Design review of a nanobody against the pilot lipoprotein EptO

The starting design was a 123-residue nanobody directed at EptO, a GspS family pilot lipoprotein of the Escherichia coli type II secretion system.

Target sequence: STVPPSEQLEKMASIVSATRYLKMRCNRSDLPDEQSILNVANRIAIGKGWQSLTQEDIRKHSDDIYVRLTRDSTPEYIKCREFNRRLVPFIGELLARGRG

Starting nanobody: QVQLQESGGGLVQAGGSLRLSCAASGQTSSIYSRGWFRQAPGKEREFVALITRFLFFTYYADSVQGRFTISRDNAETTVYLQMNSLKPEDTAVYYCAAGRGYFGFNTDDIDYWGQGTQVTVSS

Computed backbone of the complex, before any changes:
């Protein structure tokens, strides 16, 4: 991939953070715990050739993003709607892997 | 404070292309949405395109979907609007927009505006 490492980290950390937001704020109790979310995000990053990312880097950055998401002034229903719409592929992978 | 400076407007034939740029300066760390609105004479300012800092989601008005592309540079200081297959109906003043919220679909969501750049599409 030609994607710069900083963009790789931002993307994966944002996906993790938005998925956590869905679980905690958008009534998606069907979603698995944070460690499962991180495992799937890391697997996807590896599959994209983004080998410079570590799970710990993703976790730390996602924590920062999560705080900003909870403080963001956008109405919660809009955040929930847009995350549900945009994360369908990731959630599908997550639920397939997390059924065990 | 944030300052936005548009460039790239002008006169173009129908079917042609233009690329608008919007450079941001000042206290940009609080900006989470960047976009473009446009206003034709006698009409309300309308949403054109949005790119969010979050996951770089892109959104487009139905009237421009498939013809316009919003993007940003690696330094994240400049946002672009590539306008292809231009129509006379695209004639308007185009405004660069920036917001502190993650989404900026409506004028009420926008905290900072550029001065506008004229785009004129002749038949």
């Amino acid at each position: 991939s030609t994607v710069p490492p900083s963009e790789q980290l931002e993307k994966m950390a944002s996906i993790v953070s938005a998925t956590r937001y869905l679980k905690m704020r958008c009534n998606r109790s069907d979603l698995p715990d944070e460690q499962s979310i991180l495992n799937v995000a890391n697997r996807i990053a590896i599959g994209k050739g983004w080998q410079s990312l570590t799970q710990e880097d993703i976790r730390k950055h996602s924590d920062d993003i999560y705080v900003r998401l909870t403080r963001d002034s956008t109405p919660e229903y809009i955040k929930c709607r847009e995350f549900n719409r945009r994360l369908v592929p990731f959630i599908g992978e997550l639920l397939a892997r997390g059924r065990g | 404070q944030v300052q936005l400076q548009e460039s790239g407007g002008g006169l173009v034939q129908a079917g042609g292309s233009l690329r608008l740029s919007c450079a941001a300066s000042g206290q940009t760390s609080s900006i989470y949405s960047r976009g473009w609105f446009r206003q034709a004479p006698g009409k309300e300012r309308e949403f054109v395109a949005l790119i969010t800092r979050f996951l770089f989601f892109t959104y487009y008005a139905d009237s421009v979907q498939g013809r316009f592309t919003i993007s940003r540079d690696n330094a994240e200081t400049t946002v672009y609007l590539q306008m292809n297959s231009l129509k006379p109906e695209d004639t308007a003043v185009y405004y660069c927009a920036a917001g502190r919220g993650y989404f900026g679909f409506n004028t009420d969501d926008i905290d900072y505006w550029g001065q506008g750049t004229q785009v004129t599409v002749s038949s």

Numbering is sequential along each chain, not by an antibody scheme. Every structure and every effect on binding was a computational prediction rather than a measurement.

The binder's CDR2 lay against the target's helices, with Phe54, Leu55 and Phe57 covering a patch that included target Ile15, Ala18, Leu69 and Phe83. From CDR3, Tyr102 and Phe103 reached the target loop around Asp72 and Thr74, while Tyr32 of CDR1 hydrogen-bonded to target Arg68. Each step was made on the best design so far, the parent, and compared with it.

1. R53Q changed a CDR2 arginine that sat close to target Arg68. With this swap, the nanobody ended up a stronger predicted binder and became the parent. Gln53 made no lasting contact, so the gain probably came from removing repulsion between positive charges.

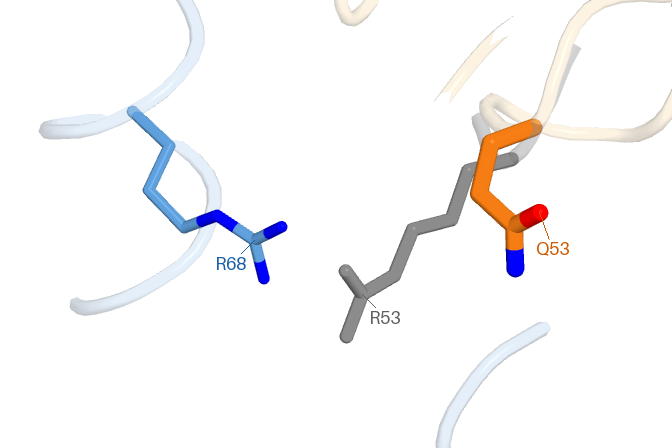
R53Q beside target Arg68, with the old side chain gray, the new one orange and target residues blue. The close-ups each come from a single predicted structure, whose polar contacts are dashed; the text goes by what most predictions agree on, which may be fewer bonds.

2. F54Y added a hydroxyl to the CDR2 ring that packed against target Ser14, Ala18, Ile65, Leu69 and Phe83. Benchmarked against the parent, the variant ranked far lower for predicted binding. It could not be placed reliably on the target. This largely nonpolar pocket may have offered neither room nor a partner for a hydroxyl.

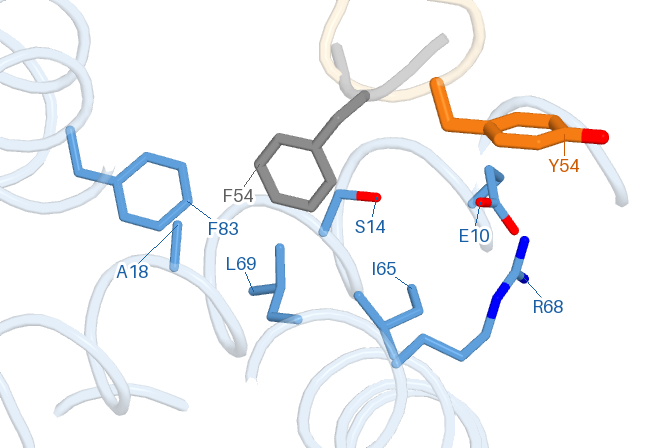
F54Y laid onto the earlier pose, among target residues including Ala18, Leu69 and Phe83.

3. Y102R replaced a CDR3 tyrosine that lay against target Arg68, Leu69 and Asp72 and made a backbone hydrogen bond to Asp72. Carrying this swap, the modelled complex appeared far less stable, and its arrangement was uncertain. Arginine probably covered Leu69 poorly while bringing positive charge near Arg68.

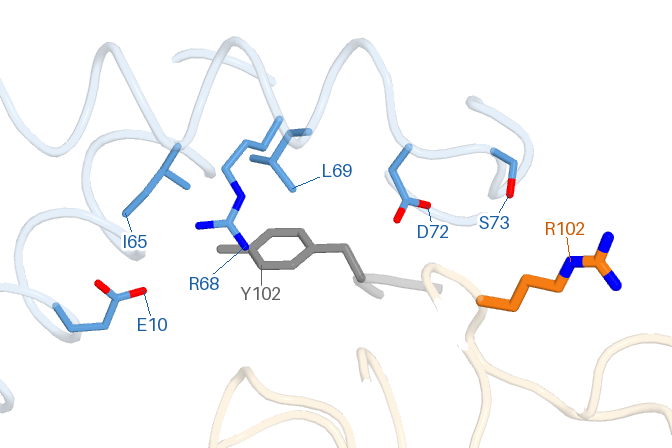
Y102R laid onto the earlier pose, near target Arg68, Leu69 and Asp72.

4. Y59L altered a CDR2 tyrosine that both packed against and hydrogen-bonded to target Glu82. Predicted affinity went down. Leu59 only grazed Glu82, and the backbone bond from binder Thr58 to target Arg86 disappeared. Shorter and lacking a hydroxyl, leucine apparently could not hold this polar edge.

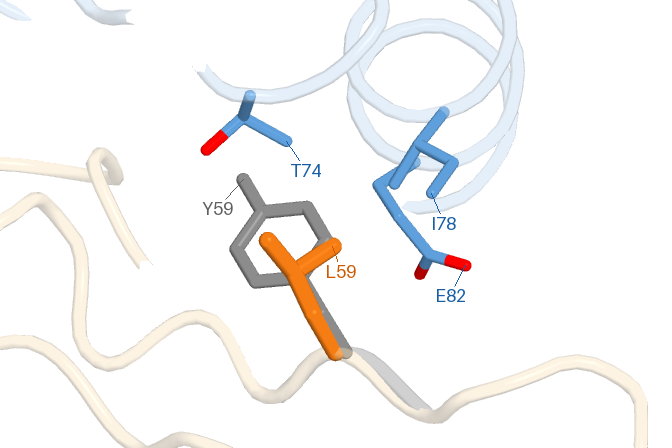
Y59L near target Thr74, Ile78 and Glu82, with the old binder laid onto the new pose.

5. T58D put an acid at the CDR2 position whose backbone bonded to target Arg86. The nanobody ended up a weaker predicted binder. Asp58 made only marginal contact with Arg86, forming no salt bridge, and binder Tyr59 lost its bond to target Glu82. The swap seemed to disturb how this stretch of CDR2 lay.

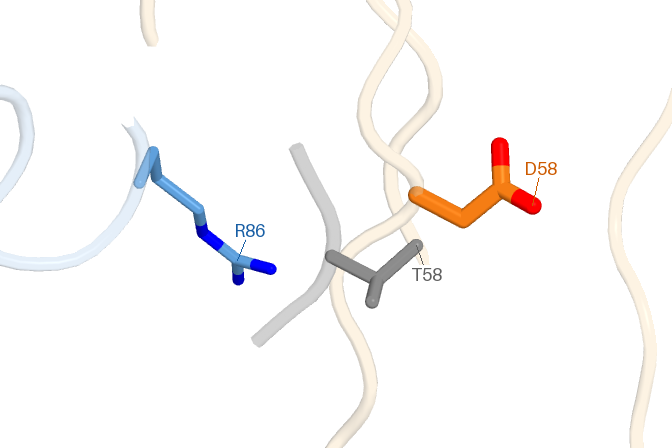
T58D beside target Arg86.

6. Y59R offered target Glu82 a positive charge in place of the tyrosine bonded to it. Against the parent, the variant ranked lower for predicted binding. Arg59 found no stable partner, and binder Leu55 and Thr58 lost their contacts with target Ile15 and Arg86, respectively. A flexible charged chain was apparently no substitute for a rigid ring presenting a hydroxyl.

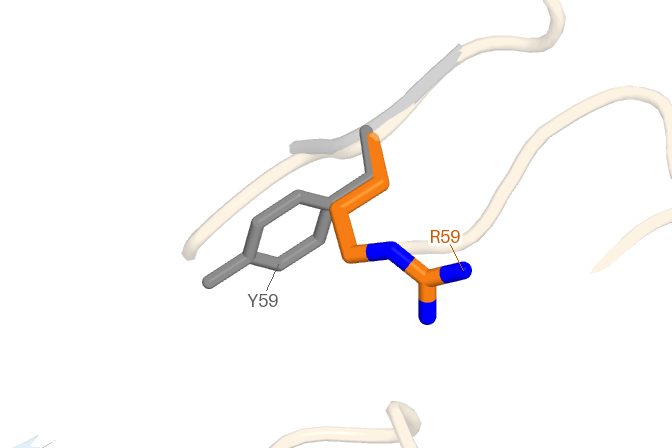
Y59R with the old binder laid onto the new pose and no target residue close enough to draw.

7. N106L changed a CDR3 asparagine that had no consistent target contact. The modelled complex appeared about as stable as the parent's, and the swap was not kept. Leu106 brushed target Ile78, Arg81 and Glu82. Binder Thr107 gained packing on target Pro75 while binder Phe57 lost it on target Phe83, changes that may have offset each other.

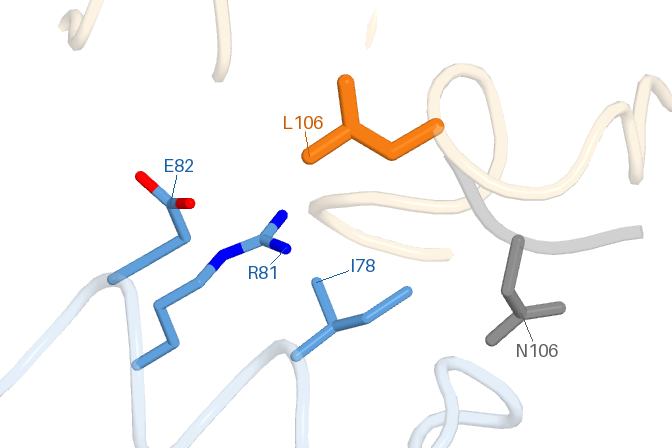
N106L near target Ile78, Arg81 and Glu82, with the old binder laid onto the new pose.

8. G101R added a long side chain where a CDR3 glycine had only skimmed target Asp72. Predicted affinity went up, and the swap joined R53Q in the parent. Arg101 hydrogen-bonded to target Ser73 and packed against Ser73 and Thr74, while binder Phe103 gained a backbone bond to Thr74. The likely benefit was a firmer hold on this polar loop, with no salt bridge to Asp72 seen.

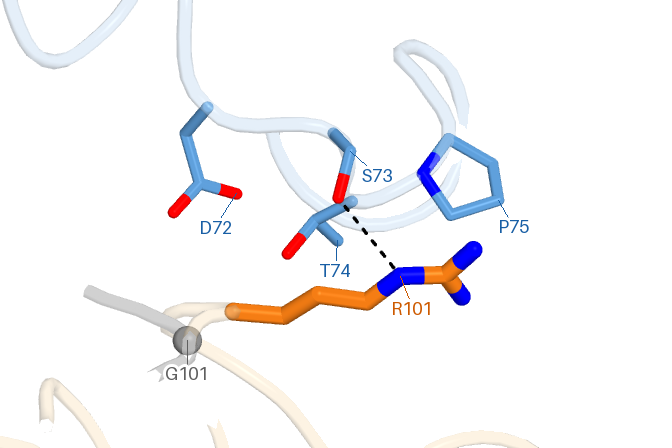
G101R beside target Asp72, Ser73, Thr74 and Pro75.

9. T58F placed a ring on the CDR2 residue whose backbone bonded to target Arg86. The nanobody ended up a far weaker predicted binder. The bond survived, so the contacts did not explain the drop. Since aspartate also fared worse, threonine's small, branched side chain may have helped shape CDR2.

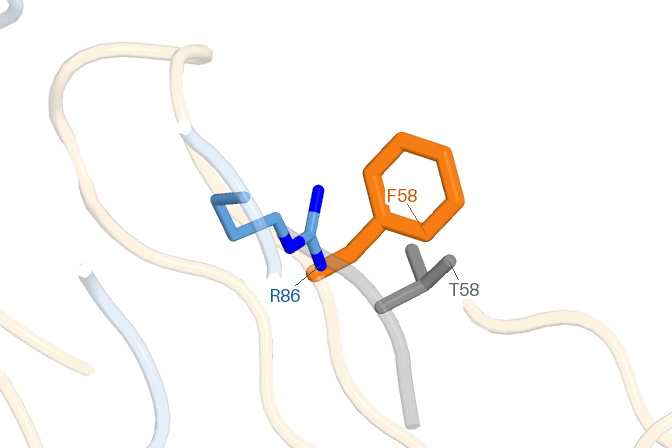
T58F beside target Arg86.

10. F54V shrank the CDR2 residue seated against target Ser14, Ala18, Leu69 and Phe83. Benchmarked against the parent, it ranked far lower for predicted binding. Val54 retained only Ser14. Binder Phe56 picked up target Lys11, but binder Leu55, Tyr59 and Arg101 all lost packing. Valine was probably too short to fill the pocket, loosening the wider interface.

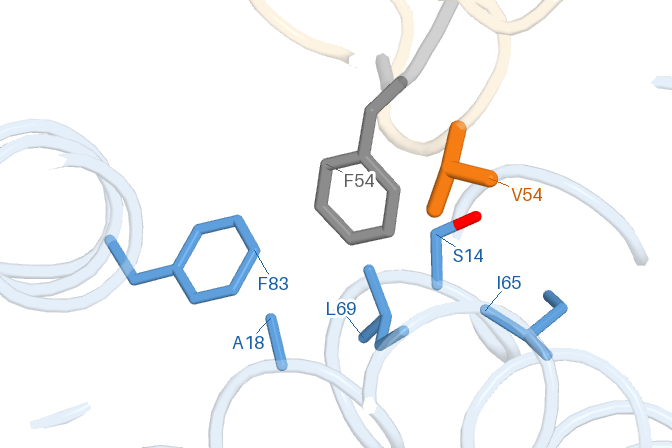
F54V among target Ser14, Ala18, Ile65, Leu69 and Phe83.

11. G99S changed a CDR3 glycine that made no sustained contact with the target. The modelled complex appeared more stable, and the swap was carried forward. Ser99 also stayed clear of the target, and binder Tyr102 stopped packing on target Arg68. The contacts gave no reason for the gain, though serine may have stiffened the loop.

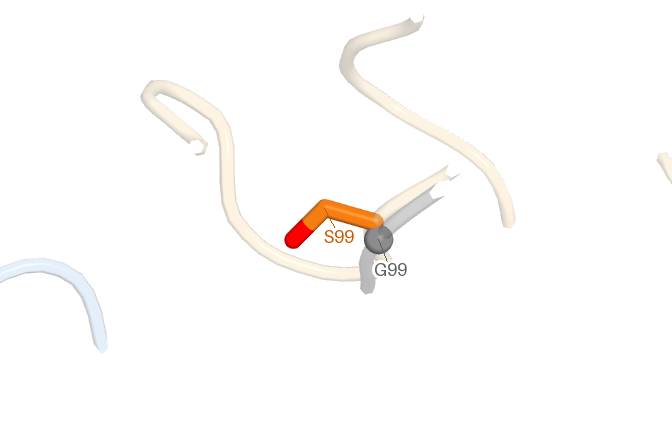
G99S, with no target residue close enough to draw.

12. F54V was applied to the parent now carrying Ser99, where Phe54 still met target Ser14, Ala18, Leu69 and Phe83. Predicted affinity fell steeply. Val54 again reached only Ser14, and the binder shifted, losing contacts with target Lys11, Ser73 and Thr74. The change in CDR3 apparently could not compensate for an underfilled pocket.

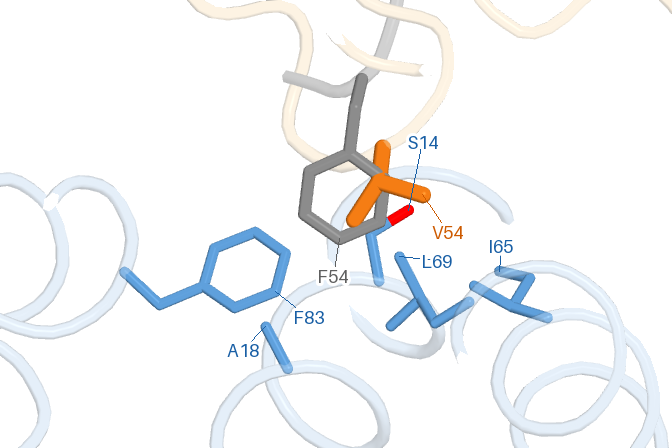
F54V in the Ser99 background, among target Ser14, Ala18, Ile65, Leu69 and Phe83.

13. F57I replaced the CDR2 ring resting on target Phe83 and Arg86. The nanobody ended up a far weaker predicted binder. Ile57 packed on Glu82 and Phe83 as the binder moved. Binder Phe103 gained a backbone bond to target Asp72, but contacts with target Lys11, Ala18 and Arg86 were lost. A flat ring probably bridged Phe83 and Arg86 better than a branched chain could.

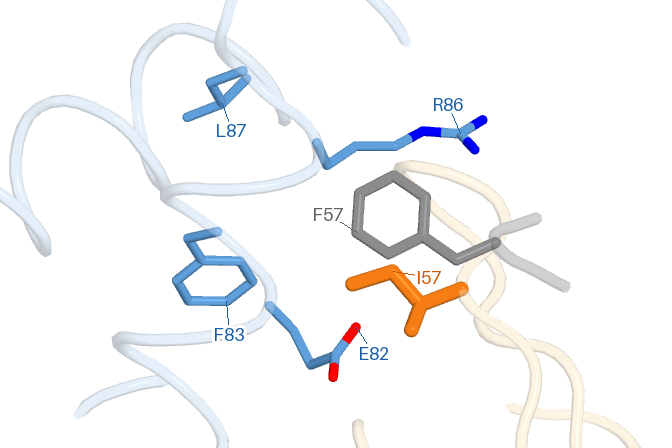
F57I near target Glu82, Phe83, Arg86 and Leu87.

14. Y102V shortened the CDR3 residue that packed on target Leu69 and Asp72 and made backbone bonds to Asp72 and Thr74. Against the parent, the variant ranked lower for predicted binding. Val102 kept those bonds and packed on target Asp72 and Lys79, but no longer reached Leu69. As with arginine, losing the ring's cover of Leu69 was a likely cost.

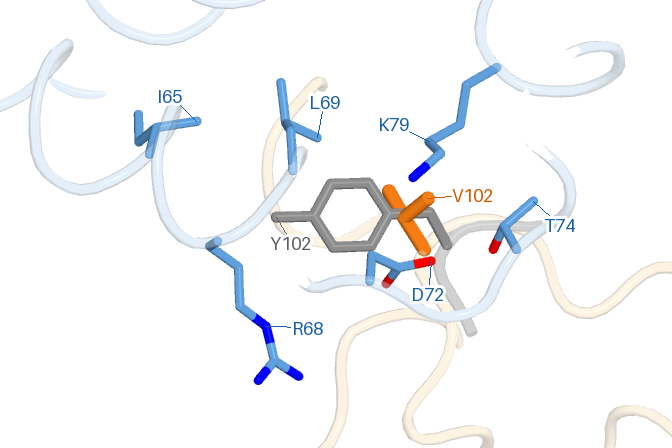
Y102V near target Leu69, Asp72, Thr74 and Lys79.

15. Y32S removed a CDR1 ring that by then made only slight contact with target Arg68. The modelled complex appeared far less stable. Ser32 hydrogen-bonded to Arg68, yet binder Phe105 lost its packing on target Ile78. The ring may have mattered mainly as a support for the binder's own loops.

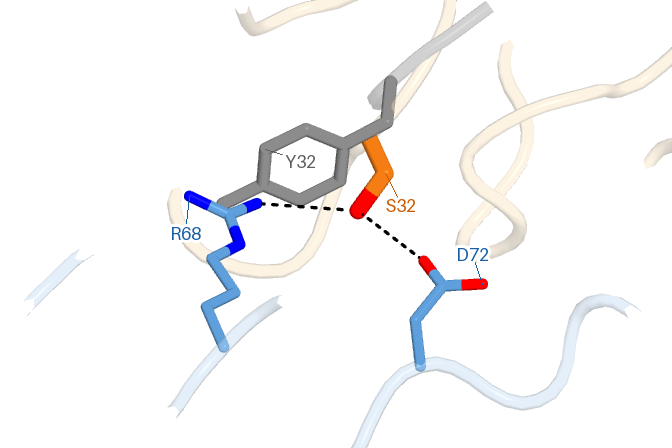
Y32S near target Arg68 and Asp72.

16. F54Y was made on the current parent, whose Phe54 lay against target Ser14, Ala18, Leu69 and Phe83. Predicted affinity dropped sharply. Tyr54 packed on target Glu10 and Ile65 instead, and binder Leu55, Tyr59 and Arg101 each lost a contact. The hydroxyl seemed to keep the ring out of the pocket.

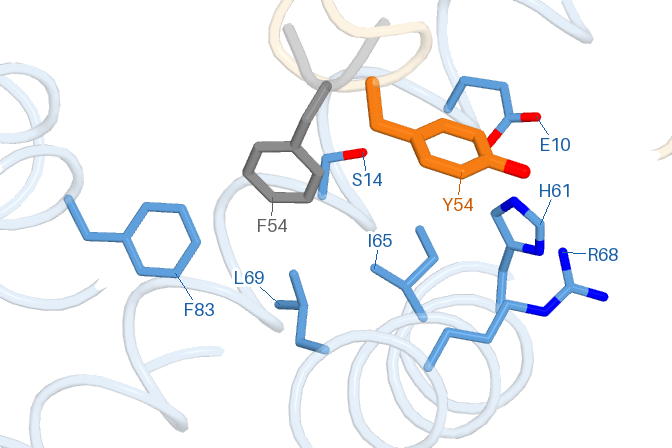
F54Y among target residues including Glu10, Ile65, Leu69 and Phe83.

17. Y32F took the hydroxyl off the CDR1 ring that grazed target Arg68. The nanobody was predicted to bind about as well as the parent, which was retained. Phe32 touched Arg68 just as lightly. Alongside the serine result, this suggested that the ring mattered and the hydroxyl was dispensable.

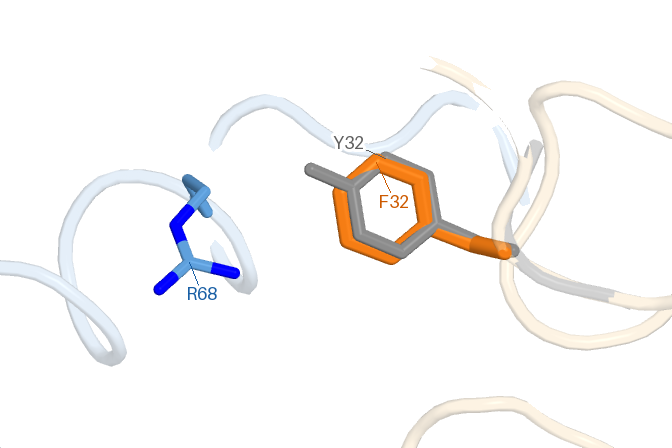
Y32F beside target Arg68.

The best design was R53Q/G99S/G101R. It ranked far above the start for predicted binding, and its interface was modelled with confidence.

Final nanobody: QVQLQESGGGLVQAGGSLRLSCAASGQTSSIYSRGWFRQAPGKEREFVALITQFLFFTYYADSVQGRFTISRDNAETTVYLQMNSLKPEDTAVYYCAASRRYFGFNTDDIDYWGQGTQVTVSS

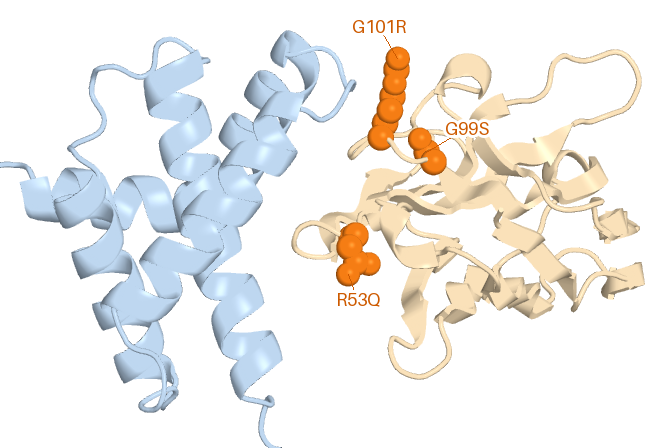
The final complex, with the target pale blue, the binder pale orange and the changed side chains as orange spheres.

The predictions favored an aromatic core in CDR2: Phe54 in the pocket lined by target Ala18, Leu69 and Phe83, Phe57 across Phe83 and Arg86, and Tyr59 bonded to Glu82. Threonine was preferred at binder position 58, whose backbone bonded to Arg86. In CDR3 they favored Arg101 on target Ser73 and Tyr102 covering Leu69 while its backbone held the target loop. Binder Leu55, Phe103 and Phe105 added packing, though none was varied.

Among positions with little direct contact, the predictions favored a ring at binder position 32, neutral glutamine at 53 and serine over glycine at 99. They argued against positive charge beside target Arg68, a hydroxyl or a small side chain at binder position 54, and giving up the rings at 57, 59 or 102. Placing a charge at 58 or 59 to match a nearby target residue lowered predicted binding in both cases.